# Side chains at the interface between a minibinder and Aflv_2116

The target was the UPF0738 protein Aflv_2116 from Anoxybacillus flavithermus.

Target sequence: MKCGKIKADIMDDGGTNMKIYVHTAEKKENGWYFLCEASLQGLQAKRHMLVDSDACAFAYILEAADAFVYVIMPKEVWGAIKEALRTNEPVFLVGNDATIELEGIHEEVAYLIENIAGNANYGEEMEQAVTAFFE

Starting binder sequence: GRKELEQRLKDLRQTKKDTKQAIKDLLKYLFKKFGAAHAAGLLNAAGKAEKKAALKTRLELEIAYQRILDMLYDTFKALAQ

Predicted starting complex, target first:
């Protein structure tokens, strides 16, 4: 159902940040669609990405009224990320109730790949995965 | 030269440690100051704004931490030349 649980999710980690996991990427004529099982109402794309080393994933930042939300893109969708970089097609996050374009994702993820590849400070698993997958 | 790069690595390692500790301390602050009040429904608009500002600071610290990881790698590569 709808996001009546944002309050509880915020409290689970000491009231800090929520994570939304992308589980599927679908290619359509006008771009890539990354699917999740969360409400996206009131969320705004912030044109910024980080690494979530624990999840071995990239994270795209959304802003909510009272918090920030981290959209986790695990290895399962890295093929779609690689293709979106090659073709420069837009990427959209699709939730239960809205679709948000992940503006700036091409520049942000390209920057992360460049800085992670060969850099063990990001953690051995993350560095090795990025190096092997993105070359 | 090499001595300056070695000192830079040392300084960056210390800054990495300090930044990670600042993130941990901020998470403790967020939990201590806002956790009980939020659970009790006691945050008014000013309290919610204050909490969000602290969450923004956490995000900025996370961004800075990643930049330090990049700088460490660049400095290490320069030393390997």
């Amino acid at each position: 159902m709808k996001c009546g649980k944002i309050k509880a999710d915020i409290m689970d980690d000491g009231g800090t940040n929520m994570k939304i996991y992308v589980h599927t990427a679908e290619k359509k004529e006008n771009g890539w669609y990354f699917l999740c099982e969360a409400s996206l109402q009131g969320l705004q794309a912030k044109r910024h990405m980080l690494v979530d080393s624990d999840a071995c994933a990239f994270a795209y930042i959304l802003e909510a009224a009272d918090a920030f939300v981290y959209v986790i893109m695990p290895k399962e969708v890295w093929g779609a990320i690689k293709e979106a970089l090659r073709t420069n097609e837009p990427v959209f996050l699709v939730g239960n109730d809205a679709t948000i374009e992940l503006e700036g994702i091409h520049e942000e993820v390209a920057y992360l790949i460049e800085n992670i590849a060969g850099n063990a400070n990001y953690g051995e698993e993350m560095e090795q995965a990025v190096t092997a997958f993105f070359e | 030269g090499r001595k300056e790069l070695e000192q830079r690595l040392k300084d960056l390692r210390q800054t990495k440690k300090d930044t990670k500790q600042a993130i941990k301390d901020l998470l403790k602050y967020l939990f201590k100051k806002f956790g009980a009040a939020h659970a009790a429904g006691l945050l008014n608009a000013a309290g919610k704004a204050e909490k969000k500002a602290a969450l923004k600071t956490r995000l900025e610290l996370e961004i800075a931490y990643q930049r330090i990881l990049d700088m460490l790698y660049d400095t290490f590569k320069a030393l390997a030349q």

All structures and effects on binding described here were computed, and none was tested by experiment.

## The target's 118–119 loop and its strands

In round 1, L27K/Y73N was predicted to improve binding and became the working design. On the binder's second helix, Y73 had rested against target G118 and N119 and hydrogen-bonded to the G118 backbone. The smaller asparagine kept only the N119 contact. On the first helix, L27 had grazed target T16, while lysine brushed D9 and M11. Hydrogen bonds from binder R58 to target T16 and from binder D70 to target Y111 also disappeared, so the contacts did not explain the gain.

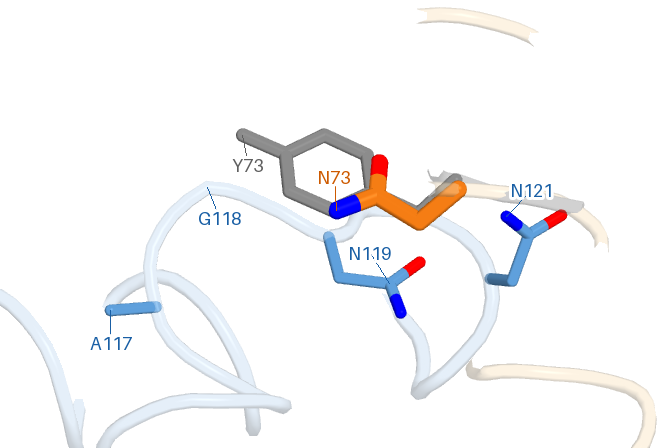
Y73N beside target G118 and N119, with the old side chain gray, the new one orange and target residues blue. Throughout, dashed lines are the polar contacts of just the one model drawn; the text follows the consensus of the predictions, so the two can differ.

Round 2 tried R58W/Q66M, which ranked far lower and was dropped. Binder Q66 had lain against target L50, V51 and Y122, hydrogen-bonding to the strand backbone at V51. Methionine kept those neighbors and added L112, but lost that bond. Tryptophan at binder position 58 settled against target residues 11–13, and binder E62 lost its hold on target Y70. The extra nonpolar contact may have been a poor trade for polar pairing, though either mutation could have been responsible.

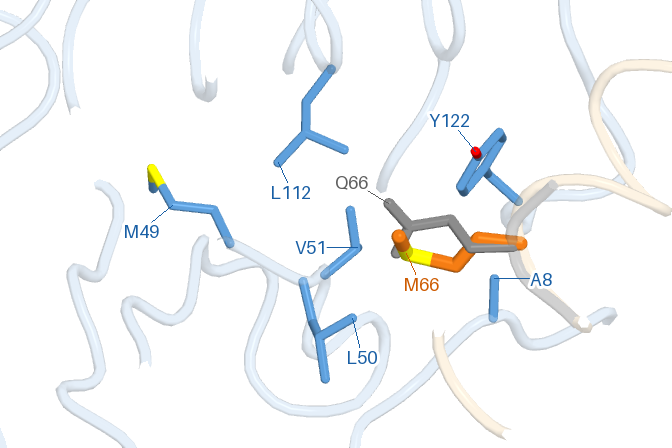
Q66M among target L50, V51, L112 and Y122.

## The two ends of the second helix's footprint

F31E/K56R/D70N/L72M, in round 3, left the ranking about where it was and was not kept. Binder E31 reached target G14, where phenylalanine had made no steady contact, and R56 added a salt bridge to target E63 while staying against F68. Further along, binder N70 preserved the aspartate's hydrogen bond to target Y122, and M72 replaced leucine against target N121. Binder positions 66 and 70 both lost packing against Y122, perhaps offsetting the additions.

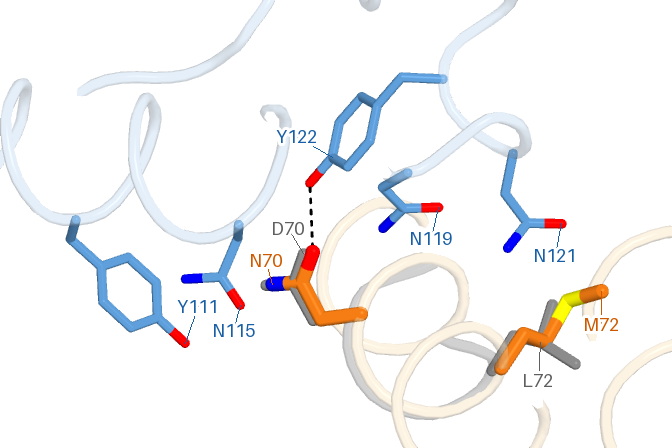
D70N and L72M near target N115, N121 and Y122.

In round 4, L30I/H38A/K56R/L72M was also computed to be neutral, so the working design stood. Binder I30 gained contact with target G15, A38 gave up the histidine's faint touch on that loop, and M72 only skimmed target N121. Binder R56 again paired with target E63, and K51 with target D12. Exposed salt bridges often yield little once the cost of shedding water is paid, which may be why neither variant carrying K56R advanced.

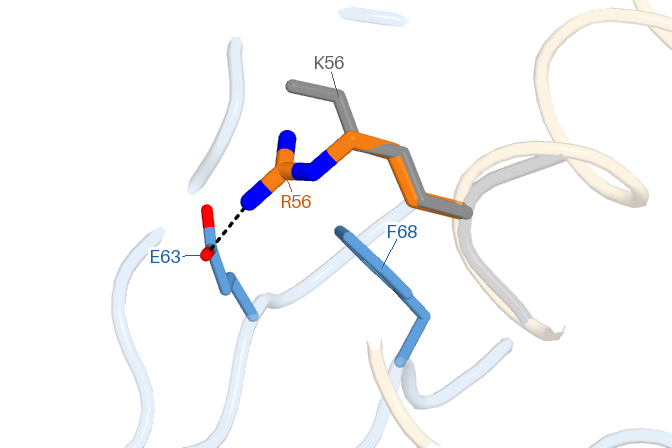
K56R beside target E63 and F68.

The calculation neither favored nor disfavored G35K/Q66D/D70N/F76Q in round 5, and the set was left behind. Aspartate at binder position 66 lost target L50 and V51 but hydrogen-bonded to Y122, suggesting that the V51 backbone bond was replaceable. Binder N70 kept the contacts of its predecessor, Q76 turned a glancing approach to target N121 into a hydrogen bond, and K35 found no lasting partner.

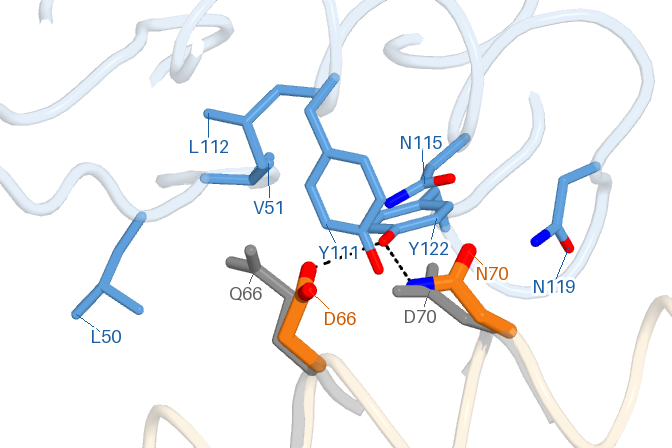
Q66D and D70N with target V51, N115 and Y122.

## The middle of the strand surface

Round 6's L30K/L59W was predicted to impair binding severely and was discarded. Binder L59 had sat against a hydrophobic patch formed by target I61, F68 and Y70. The mutant docked differently, with W59 against target K2, G4, K5, N121 and Y122. Binder position 30 had no steady contact before or after, so the likelier cause was an indole too bulky for the leucine's place, although that mutation was not tested alone.

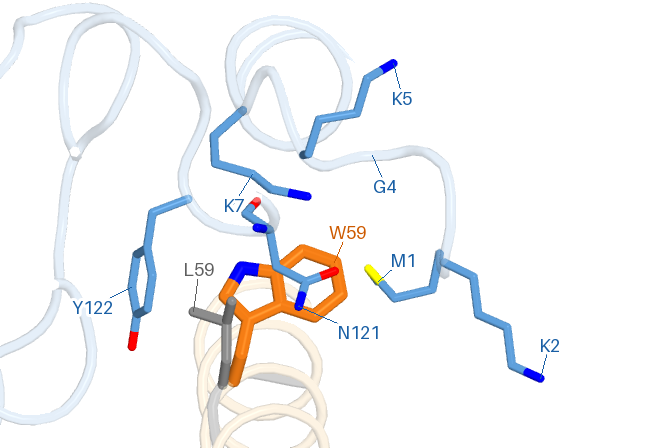
L59W, with the old binder laid onto the new pose, near target K2, K5, N121 and Y122.

With L30Y/Q66F/R67L/N73S in round 7, the design was far less likely to bind, by the model, and was set aside. Beforehand, binder Q66 had engaged target L50, V51 and Y122, and N73 had touched target N119, while L30 and R67 had no regular partners. The mutant could not be placed reliably on the target, leaving no new contacts to interpret.

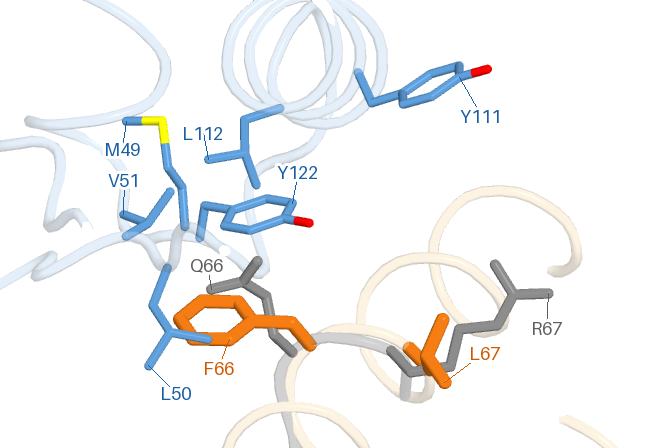
Q66F and R67L with target L50, V51, Y111 and Y122.

## The flanking loops

Round 8 brought F31K/H38A/L43M/R58V, which ranked level with the working design and was not adopted. Binder K31 formed a salt bridge with target D13, a partner phenylalanine had lacked, whereas A38 remained marginal and M43, in the binder's loop, stayed unengaged. Binder R58 had only brushed target M11, D13 and Y70, and valine just reached N17. The long arginine therefore appeared to contribute little.

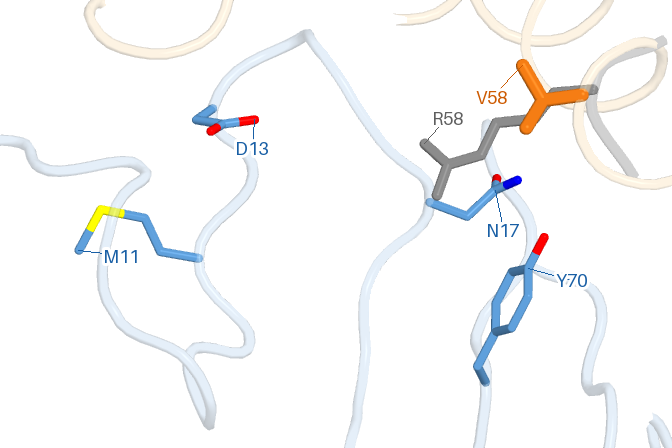
R58V near target M11, D13, N17 and Y70.

Predicted binding was essentially unchanged by K28E/N73F in round 9, and neither mutation was retained. Binder position 28 made no steady target contact with either charge. F73 covered target G118 as well as N119, much as the original tyrosine had, but a ring on this loop brought no evident advantage over asparagine.

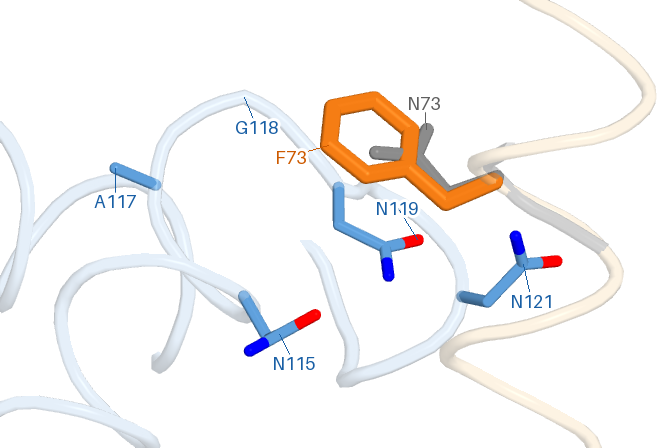
N73F beside target G118 and N119.

## Around target Y70 and Y122

In round 10, E62I/Q66F was strongly disfavored by the calculation and was rejected. Isoleucine could not reproduce the hydrogen bond from binder E62 to target Y70 and lay against target I10 instead. Binder F66 touched target I10, L50, V51 and Y122 without bonding to the strand. Packing was also lost at both ends of the site, between binder K52 and target F68 and between binder L69 and L72 and target Y122 and N121. As in round 2, a more hydrophobic center seemed to seat the helix less well.

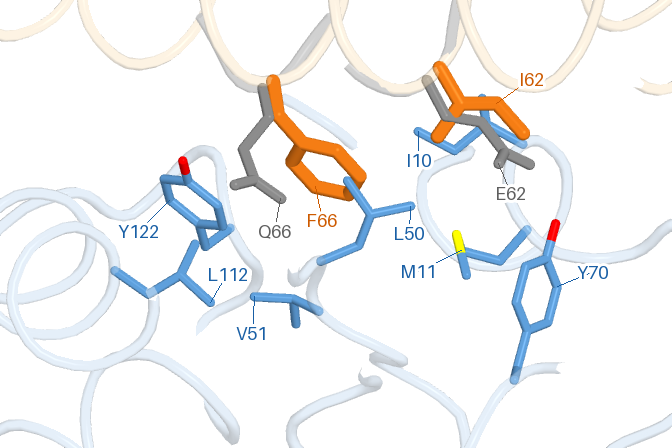
Q66F and E62I among target I10, V51, Y70 and Y122.

F31E/D70N/L72M/F76Q ranked slightly higher in round 11 and became the working design. Binder E31 gained contact with target G14, and Q76 hydrogen-bonded to target N121, an amide pairing unavailable to phenylalanine. Binder N70 and M72 preserved the earlier contacts with target N115, Y122 and N121. Every one of these mutations had appeared in a neutral set, so the small gain could be assigned only to the combination.

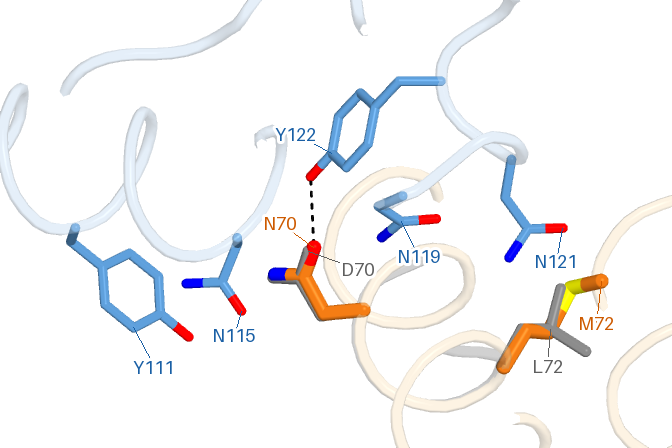
D70N and L72M alongside target N115, N121 and Y122.

Round 12's L69M/N73Y was computed to be neither favorable nor unfavorable and was not carried forward. Like leucine, binder M69 lay against target N121 and Y122, and its hydrogen bond to N119 persisted because it came from the main chain. Binder Y73 regained contact with target G118, while N70 lost its packing against target Y122. Once more, an aromatic residue at 73 showed no net benefit.

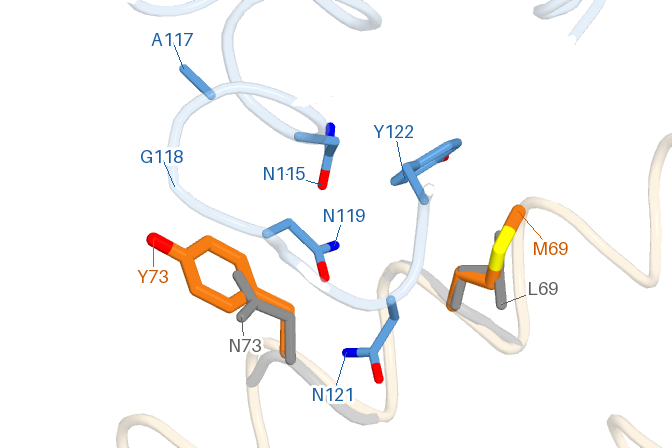
L69M and N73Y near target G118, N119, N121 and Y122.

After E31K/Q66N in round 13, the binder was about as likely to bind, by the model, and the working design stayed as it was. Binder position 31 touched target G14 with either charge. The shorter N66 retained the hydrogen bond to the target V51 backbone but gave up the glutamine's packing against L50, V51 and Y122. Taken with round 5, this suggested that polarity mattered more here than the extent of contact.

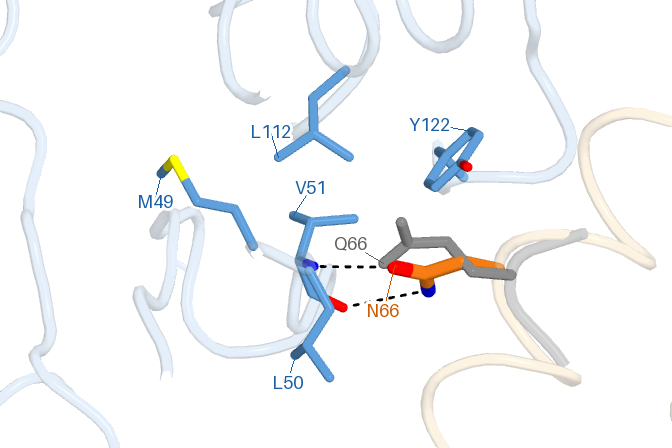
Q66N beside target L50, V51 and Y122.

## The glycine-rich loop

In round 14, L30I/R58V was slightly favored by the calculation and was kept. Binder I30 rested against target G15, which leucine had only grazed. V58 had no steady partner in place of the arginine's faint contact with target N17, and binder L55 now packed against that asparagine. The smaller side chain may have let the loop settle, but the two mutations were not separated, and each had earlier been part of a neutral set.

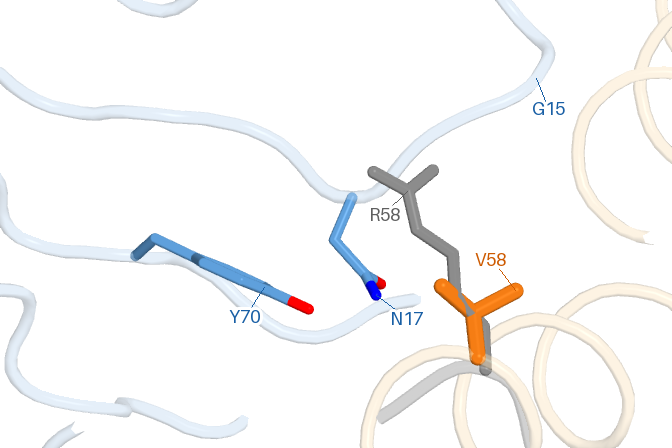
R58V with target G15, N17 and Y70.

## The whole interface

The round 14 design was the best overall and ranked far higher than the start. It carried L27K/L30I/F31E/R58V/D70N/L72M/Y73N/F76Q.

Final binder sequence: GRKELEQRLKDLRQTKKDTKQAIKDLKKYIEKKFGAAHAAGLLNAAGKAEKKAALKTVLELEIAYQRILNMMNDTQKALAQ

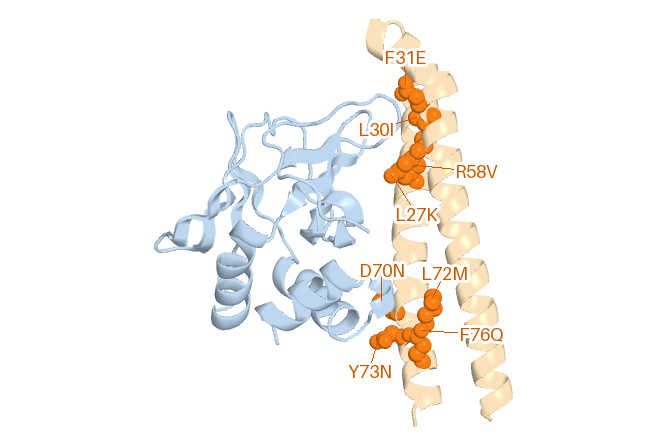
The final complex, with the target pale blue, the binder pale orange and side chains that differ from the start as orange spheres.

The predictions favored an interface carried by the binder's second helix. At one end, binder K52 paired with target E63 and the backbone of A64 and A65. Aliphatic L55, L59 and I63 followed, covering target A67, I61, F68, H48 and L50, although only L59 among these four binder residues was varied. Polar groups were preferred in the center: glutamate at 62 for target Y70, glutamine or a shorter polar residue at 66 near target V51 and Y122, and asparagine or aspartate at 70 for target Y122.

Around target N119 and N121, the calculation accepted leucine or methionine at binder positions 69 and 72, and the best design had amides at 73 and 76. Isoleucine at 30 and valine at 58 together suited the target's glycine-rich loop, while extra salt bridges at the edges brought no clear gain. The changes to avoid, each seen only alongside other mutations, were tryptophan at 58 or 59 and hydrophobic replacements at 62 or 66.